# Tuning a minibinder against an ArnR1-like winged helix-turn-helix protein

The target is an ArnR1-like winged helix-turn-helix domain-containing protein from Bacillota, or possibly one domain of it: MVNQFPLQGDIIFDAKPDAVPYNYRISYKVSQLCLIMYICGWGTSCSLIKLHMISFALLSQKNMDNLLEFSDKTNESVVVRFDPAVNRALTYAVAYGFVVQQQNGNYKLTDQGKNFAERIKLAGDLMVTEIRELTDLSKRLTESRIKELTEIWRDRHAED

The starting design is an 84-residue minibinder: SKSPLEVLLEFLERATAEHDRLVREEGLSPEEAAARLAPRVQEALREFKRQASIVDLMRVLSHGKNNIPPELFELASEFIRGWQ

This is the structural model for those sequences.
């Protein structure tokens, strides 16, 4: 288990876990989110849920396989875990001028963010595994498919 | 002969160590320690910008894996905001 992966217990807790590698976690996640929007977003735009789903999928091949099956409708179930680091990194990405939040709540790359993501891809030695996996996923996970998931969730609780 | 990325990474390592020293040995708050270091951090970032791109900076920040204090990271974040 482990917290999704290592959520439980690992940090125990005698000492306080405030010492997180802040620079790494935020900076890497900003770069990852820009790549997700660049490669997987329609018009470089993604809903917050889509960003979380894809970020979670990148954590392991198992997660990515599950997301691909969900996207292709060969599985109606998908496992998603929301990571607060995604939300925090989006705040930084907006502040950096890479990302803007649209009126509908989705996040979209600015021209600066597109240039940033493009340069990461063209570098050839940065985030190569993530780029390959995102390229394989491409635009197969649609906002419409995600809306079907949220409708199923609401109906499960209300329908009886 | 060191790359700009190596130079900045080594600088950030030293700045982190000095931040720790200022807090633990001189009793400064983390914010006061960062303020004391800010001119040196900004100078290092300006020199880095002369030789490297914003992608390279994000590379250093995302691959350094150093425990850069949040207060020093915020100095870098402010620099990125004005990178233009």
């Amino acid at each position: 288990m482990v917290n999704q992966f290592p959520l439980q217990g690992d940090i125990i807790f005698d000492a306080k876990p405030d010492a997180v590698p802040y620079n790494y976690r935020i900076s890497y996640k900003v770069s990852q989110l820009c790549l997700i929007m660049y490669i997987c977003g329609w018009g470089t735009s993604c809903s917050l849920i889509k960003l979380h789903m894809i970020s979670f999928a990148l954590l392991s091949q198992k997660n990515m396989d599950n997301l691909l099956e969900f996207s292709d409708k060969t599985n109606e179930s998908v496992v998603v875990r929301f990571d607060p680091a995604v939300n925090r990194a989006l705040t930084y990405a907006v502040a950096y001028g890479f990302v803007v939040q649209q009126q509908n709540g989705n996040y979209k790359l600015t021209d600066q963010g597109k240039n940033f993501a493009e340069r990461i891809k063209l570098a050839g030695d940065l985030m190569v595994t993530e780029i390959r996996e995102l390229t394989d996923l491409s635009k197969r996970l649609t906002e419409s498919r995600i809306k079907e998931l949220t409708e199923i969730w609401r109906d499960r609780h209300a329908e009886d | 002969s060191k790359s700009p990325l190596e130079v900045l990474l080594e600088f950030l390592e030293r700045a982190t160590a000095e931040h720790d020293r200022l807090v633990r040995e001189e009793g400064l708050s983390p914010e006061e320690a960062a303020a004391r270091l800010a001119p040196r951090v900004q100078e290092a970032l300006r020199e880095f910008k002369r030789q490297a791109s914003i992608v390279d900076l994000m590379r250093v920040l995302s691959h350094g894996k150093n425990n850069i204090p949040p207060e020093l990271f915020e100095l870098a974040s402010e620099f990125i905001r004005g990178w233009q």

The target's site is largely helical. It brings together a tyrosine-rich stretch from P21 to S31, an aromatic patch around Y92, Y96 and F98, and a flank running from F116 to L126. The binder meets it with helix 3, helix 4 and the loop between them.

All structures and effects come from a computer model's assessment of the interface, not from measurement. Each mutant is built on and compared with the current lead, the best design up to that point.

## The two contact helices

What does R to K at position 81 do, given that this helix 4 arginine rests against target A95? Predicted affinity is far lower, and the starting design remains the current lead. The mutant cannot be placed reliably, so contacts do not explain why a swap that keeps the charge costs so much.

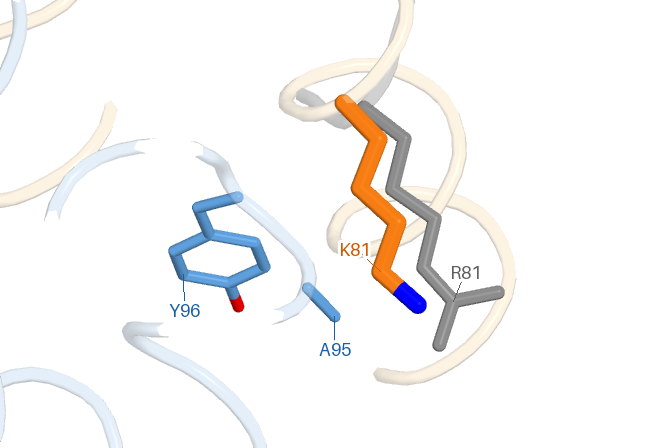
R (gray) to K (orange) at position 81, overlaid on the earlier pose, with target A95 and Y96 in blue. Each close-up shows one of several predicted models, with close polar atoms joined by dashes; the text goes by what most predictions agree on, which may be fewer bonds.

On helix 3, serine touches target S27, so what comes of S to I at position 62? Predicted affinity is higher, and this mutant becomes the current lead. Isoleucine reaches target Y24 and Y28 as well as S27, probably burying more nonpolar surface against the rings. Elsewhere, binder H63 replaces R59 against target L126, and binder N66 and I68 lose their backbone hydrogen bonds to target N23.

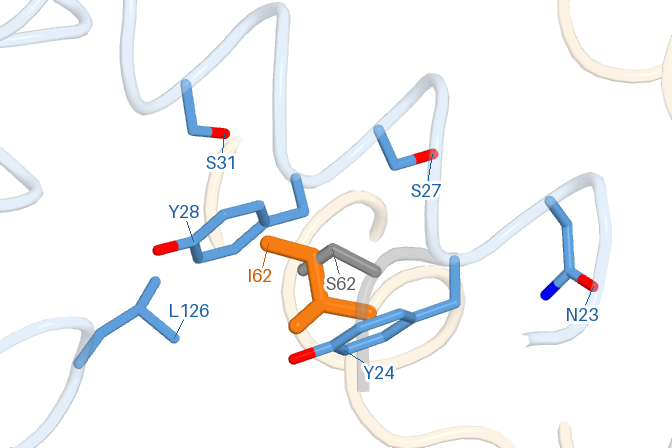
S to I at position 62, with target Y24, S27 and Y28.

How does M to Y at position 58 fare, where helix 3's methionine lies against target S27, V30 and F116? The mutant has much lower predicted affinity and no dependable modelled complex. The rigid ring or its polar hydroxyl may be hard to accommodate in this largely nonpolar spot.

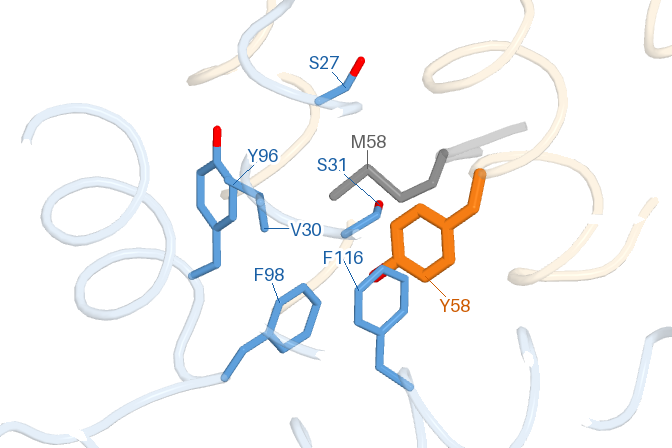
M to Y at position 58, with target S27, V30 and F116.

## The loop and helix 4

What follows from I to G at position 68, which removes a loop side chain touching target N23? Predicted affinity drops steeply, and the binder's placement becomes uncertain. Glycine likely gives up the contact and loosens the loop too.

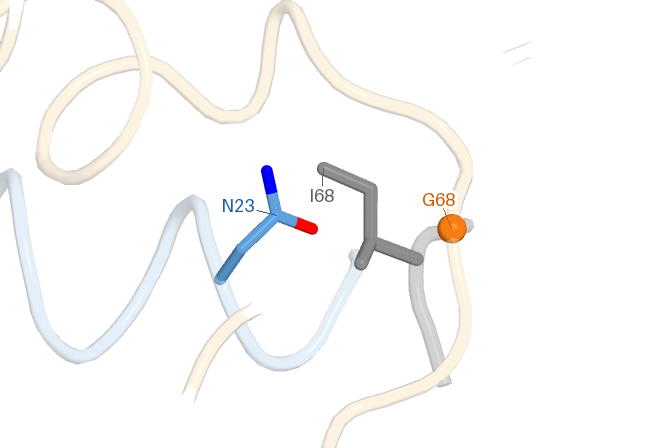
I to G at position 68, overlaid on the earlier pose beside target N23.

With I62 in the binder, what does R to K at position 81 do to the contact with target A95? Predicted affinity is higher this time, and K81 joins I62 in the current lead. Lysine touches both target A95 and Y96, which may improve packing. The two tests of this swap differ only at binder position 62, so its effect seems to depend on that background, though variability in the prediction could contribute.

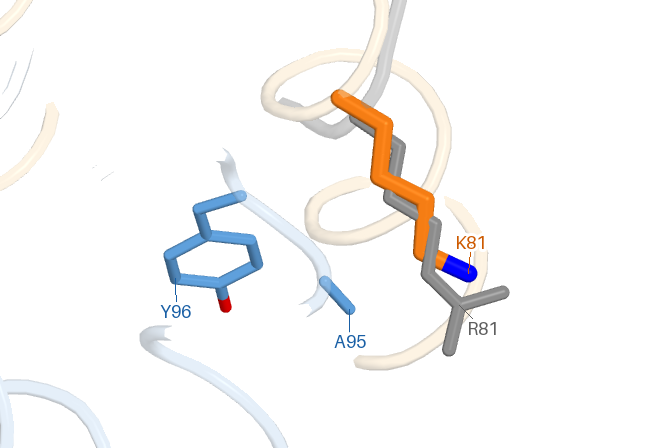
R to K at position 81, with target A95 and Y96.

Helix 4's phenylalanine nestles among target Y22, N23, I26 and Y92, so what is the effect of F to Y at position 73? It leaves predicted affinity far lower. Tyrosine only grazes target I26 and S27, and binder V55 loses contact with target I120. The added hydroxyl probably keeps the ring from seating.

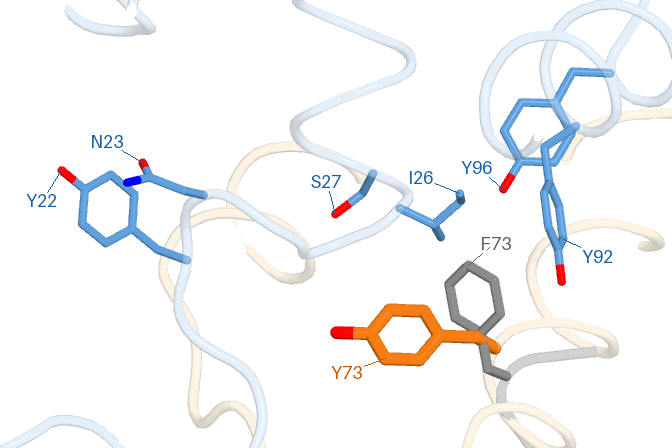
F to Y at position 73, with target Y22, N23, I26, S27 and Y92.

## Packing across the helical face

What about V to F at position 55, where helix 3's valine meets target F116, R119 and I120? Predicted affinity is much lower. Phenylalanine keeps those partners and adds target L126, but the binder shifts. Its I54 and R59 gain target F98 and L126 respectively, while its I62 loses target Y28. The bulky ring may push the helix into a poorer overall fit despite the added contacts.

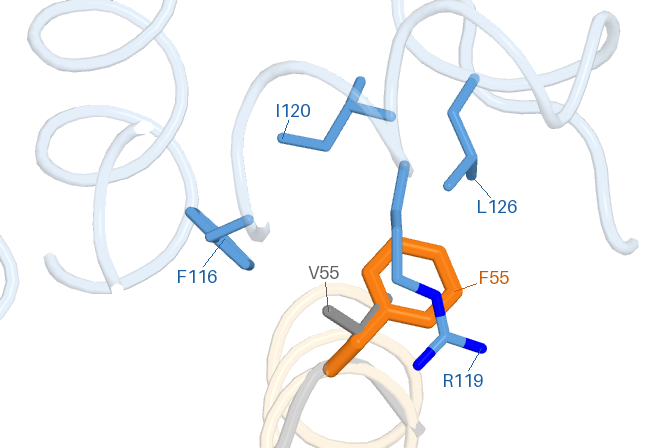
V to F at position 55, with the old binder overlaid on the new pose near target F116, R119, I120 and L126.

How does F to L at position 73 affect the ring's niche among target Y22, N23, I26 and Y92? Predicted affinity falls sharply, and no trustworthy arrangement emerges. Leucine is hydrophobic too, but presumably lacks the reach and flat face that suit this niche.

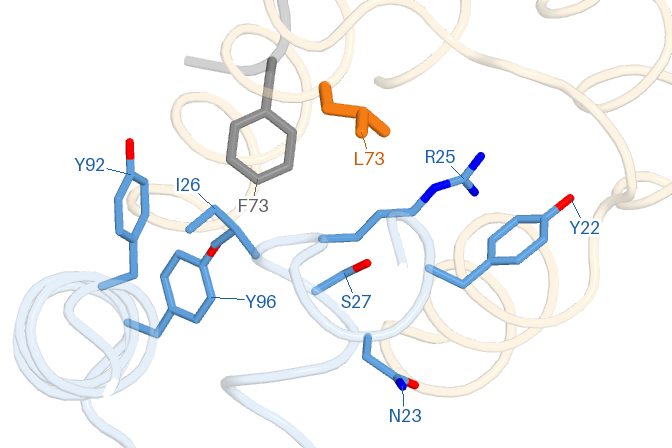
F to L at position 73, with target Y22, N23, I26 and Y92.

Where isoleucine spans target Y24, S27 and Y28, what does I to Q at position 62 bring? The result is far lower predicted affinity, with the binding geometry unresolved. A polar amide is probably a poor substitute for hydrocarbon against the tyrosine rings.

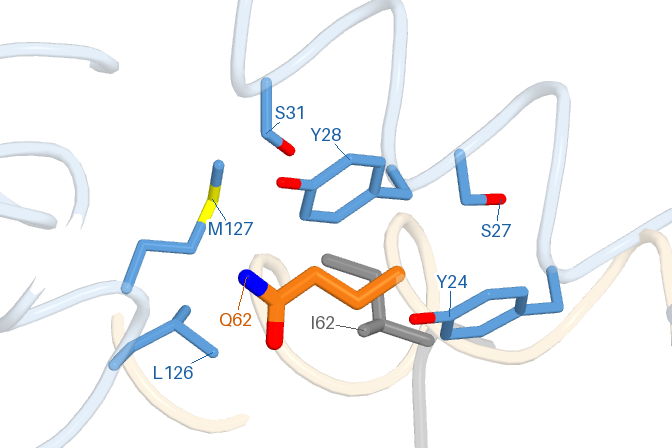
I to Q at position 62, overlaid on the earlier pose near target Y24, S27 and Y28.

What happens with K to F at position 81, replacing the lysine beside target A95 and Y96? Predicted affinity is much lower, and the model cannot settle on a placement. Even with an aromatic neighbor, this position may need a flexible, positively charged side chain.

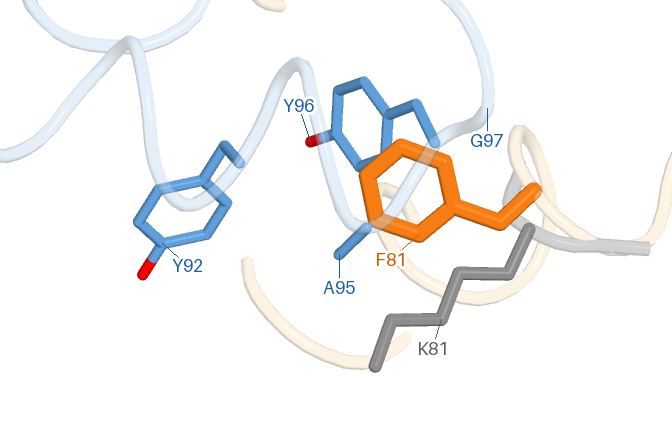
K to F at position 81, overlaid on the earlier pose near target A95 and Y96.

## Around target N23

The loop's isoleucine leans on target N23, so how does I to H at position 68 compare? Its predicted affinity is far lower, with no reliable contacts to inspect. Histidine could in principle hydrogen bond to asparagine, but this result and the glycine mutant suggest that aliphatic bulk matters more.

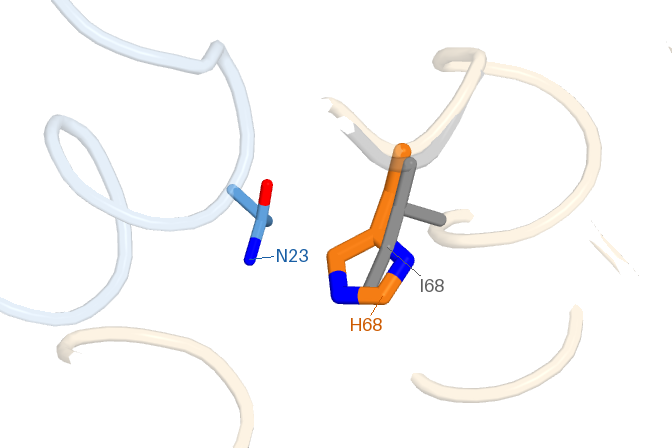
I to H at position 68, overlaid on the earlier pose beside target N23.

Does L to V at position 61 matter, when this helix 3 leucine makes a backbone hydrogen bond to target N23? It does: predicted affinity is sharply lower and the complex is poorly defined. Valine is shorter and branches closer to the backbone, so it may unsettle the helix that positions this bond.

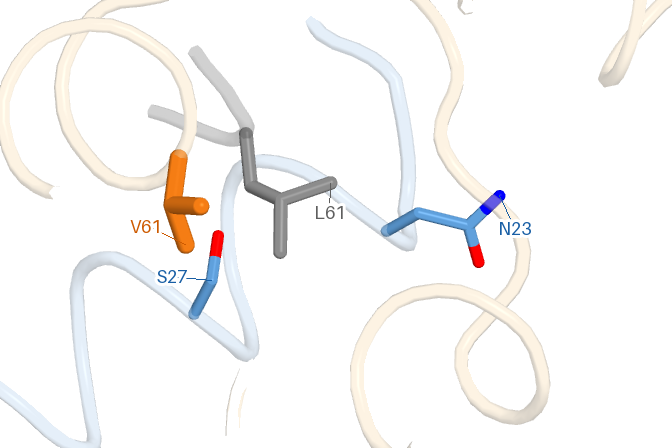
L to V at position 61, with target N23 and S27.

## The edges of the site

What does I to Y at position 54 change, where helix 3's isoleucine only brushes target F98 and F116? The mutant comes out far lower in predicted affinity and lacks a convincing docked position. A light contact need not mean spare room, and tyrosine may crowd the target or disturb the binder itself.

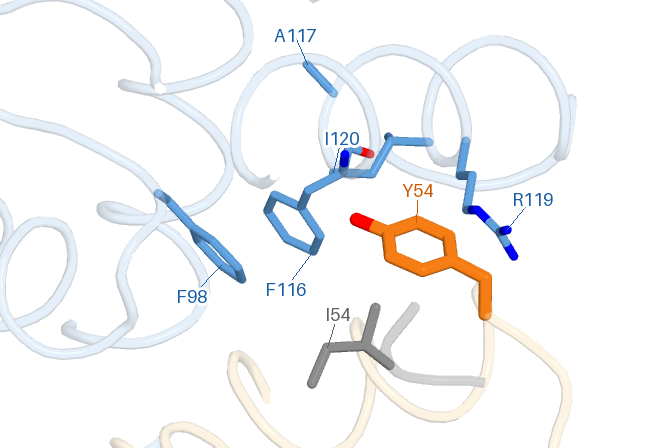
I to Y at position 54, overlaid on the earlier pose near target F98 and F116.

Helix 3's arginine forms a salt bridge with target D125, so what follows from R to L at position 59? Predicted affinity is much lower, and where the binder sits is unclear. Leucine cannot pair with the carboxylate, a likely cause of the loss.

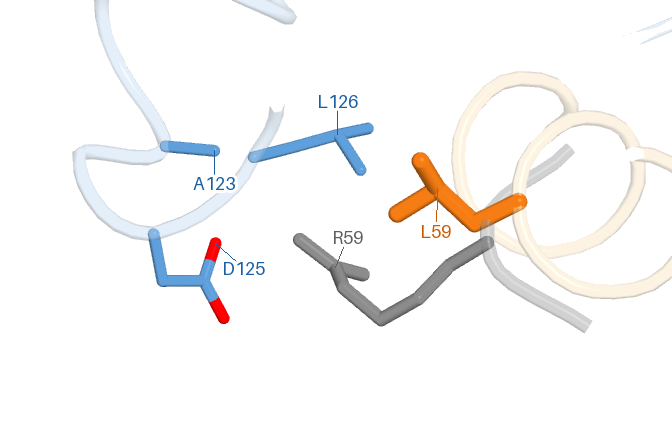
R to L at position 59, overlaid on the earlier pose near target D125 and L126.

How does the loop respond to N to P at position 67, where asparagine touches target P21? Predicted affinity ends up far lower. Proline still touches P21, so the contacts offer no explanation. Its restricted backbone might strain the loop.

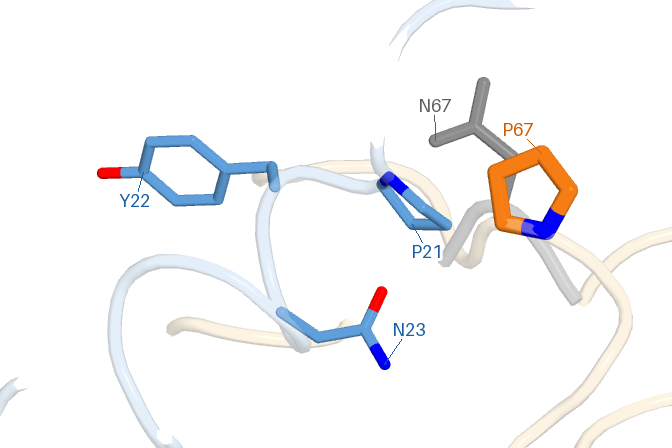
N to P at position 67, with target P21, Y22 and N23.

## Facing the target's aromatic residues

What is the effect of I to T at position 62, where isoleucine covers target Y24, S27 and Y28? Predicted affinity is far lower, and the model finds no firm arrangement. Threonine keeps the branching but is smaller and polar. Together with serine and glutamine, it points to nonpolar surface as isoleucine's advantage.

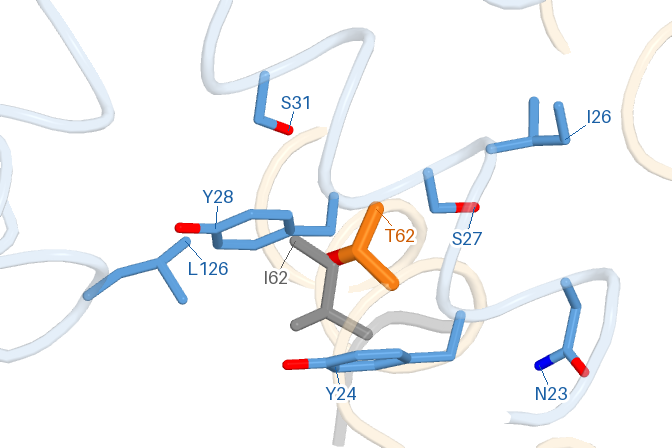
I to T at position 62, overlaid on the earlier pose near target Y24, S27 and Y28.

What does K to E at position 81 do, reversing the charge next to target A95 and Y96? It gives much lower predicted affinity and an uncertain complex. Lysine has no salt bridge to the target here, so the cause is unclear, though a carboxylate may sit poorly against these residues.

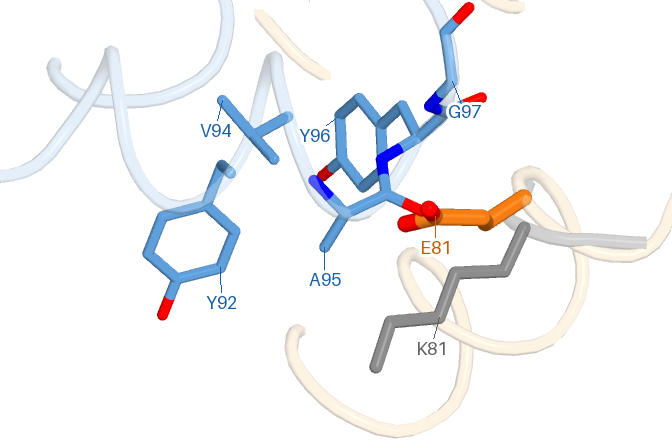
K to E at position 81, overlaid on the earlier pose near target A95 and Y96.

Where methionine contacts target S27, V30 and F116, what comes of M to F at position 58? Predicted affinity is higher, and the swap enters the current lead. Phenylalanine keeps those partners and adds target Y96 and F98, while binder I54 settles against F98. The ring appears to fill an aromatic pocket, which suggests that tyrosine's trouble is its hydroxyl, although that mutant also carries R81 rather than K81.

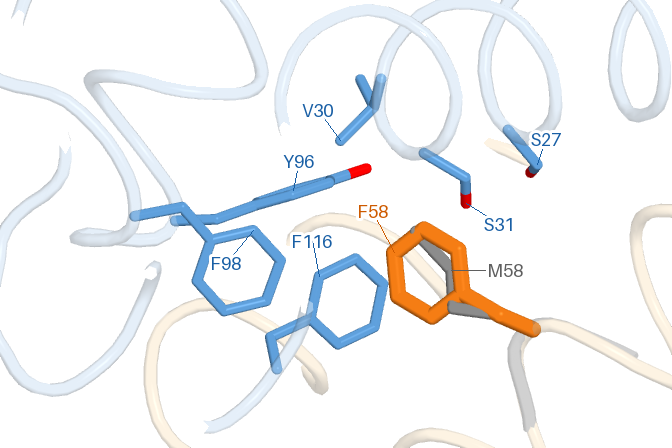
M to F at position 58, with target S27, V30, Y96, F98 and F116.

## The whole interface

The best design combines M to F at position 58, S to I at position 62 and R to K at position 81. Its interface is modelled with confidence, and its predicted affinity is far higher than the starting design's.

Its sequence is: SKSPLEVLLEFLERATAEHDRLVREEGLSPEEAAARLAPRVQEALREFKRQASIVDLFRVLIHGKNNIPPELFELASEFIKGWQ

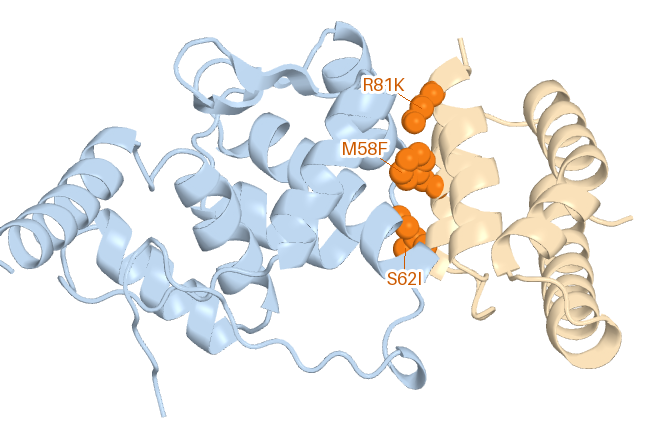
The final complex, with the target pale blue, the binder pale orange and the side chains changed from the start as orange spheres.

The predictions favor a binder with closely fitted hydrophobic side chains: F58 in the target's aromatic pocket, I62 against target Y24 and Y28, and F73 among target Y22, I26 and Y92. Around these, they prefer the aliphatic binder residues I54, V55, L61 and I68, with R59 paired to target D125 and, once I62 is present, K81 beside target A95 and Y96. Binder E74 and S77 hydrogen bond to target Y92 and Y96 respectively, but no mutant tests them.

In the binder, the predictions argue against ring hydroxyls at 58 and 73, leucine at 73, polar side chains at 62 and large rings at 54 and 55. They also disfavor losing the positive charge at 59 or 81, and placing valine at 61, proline at 67, or glycine or histidine at 68.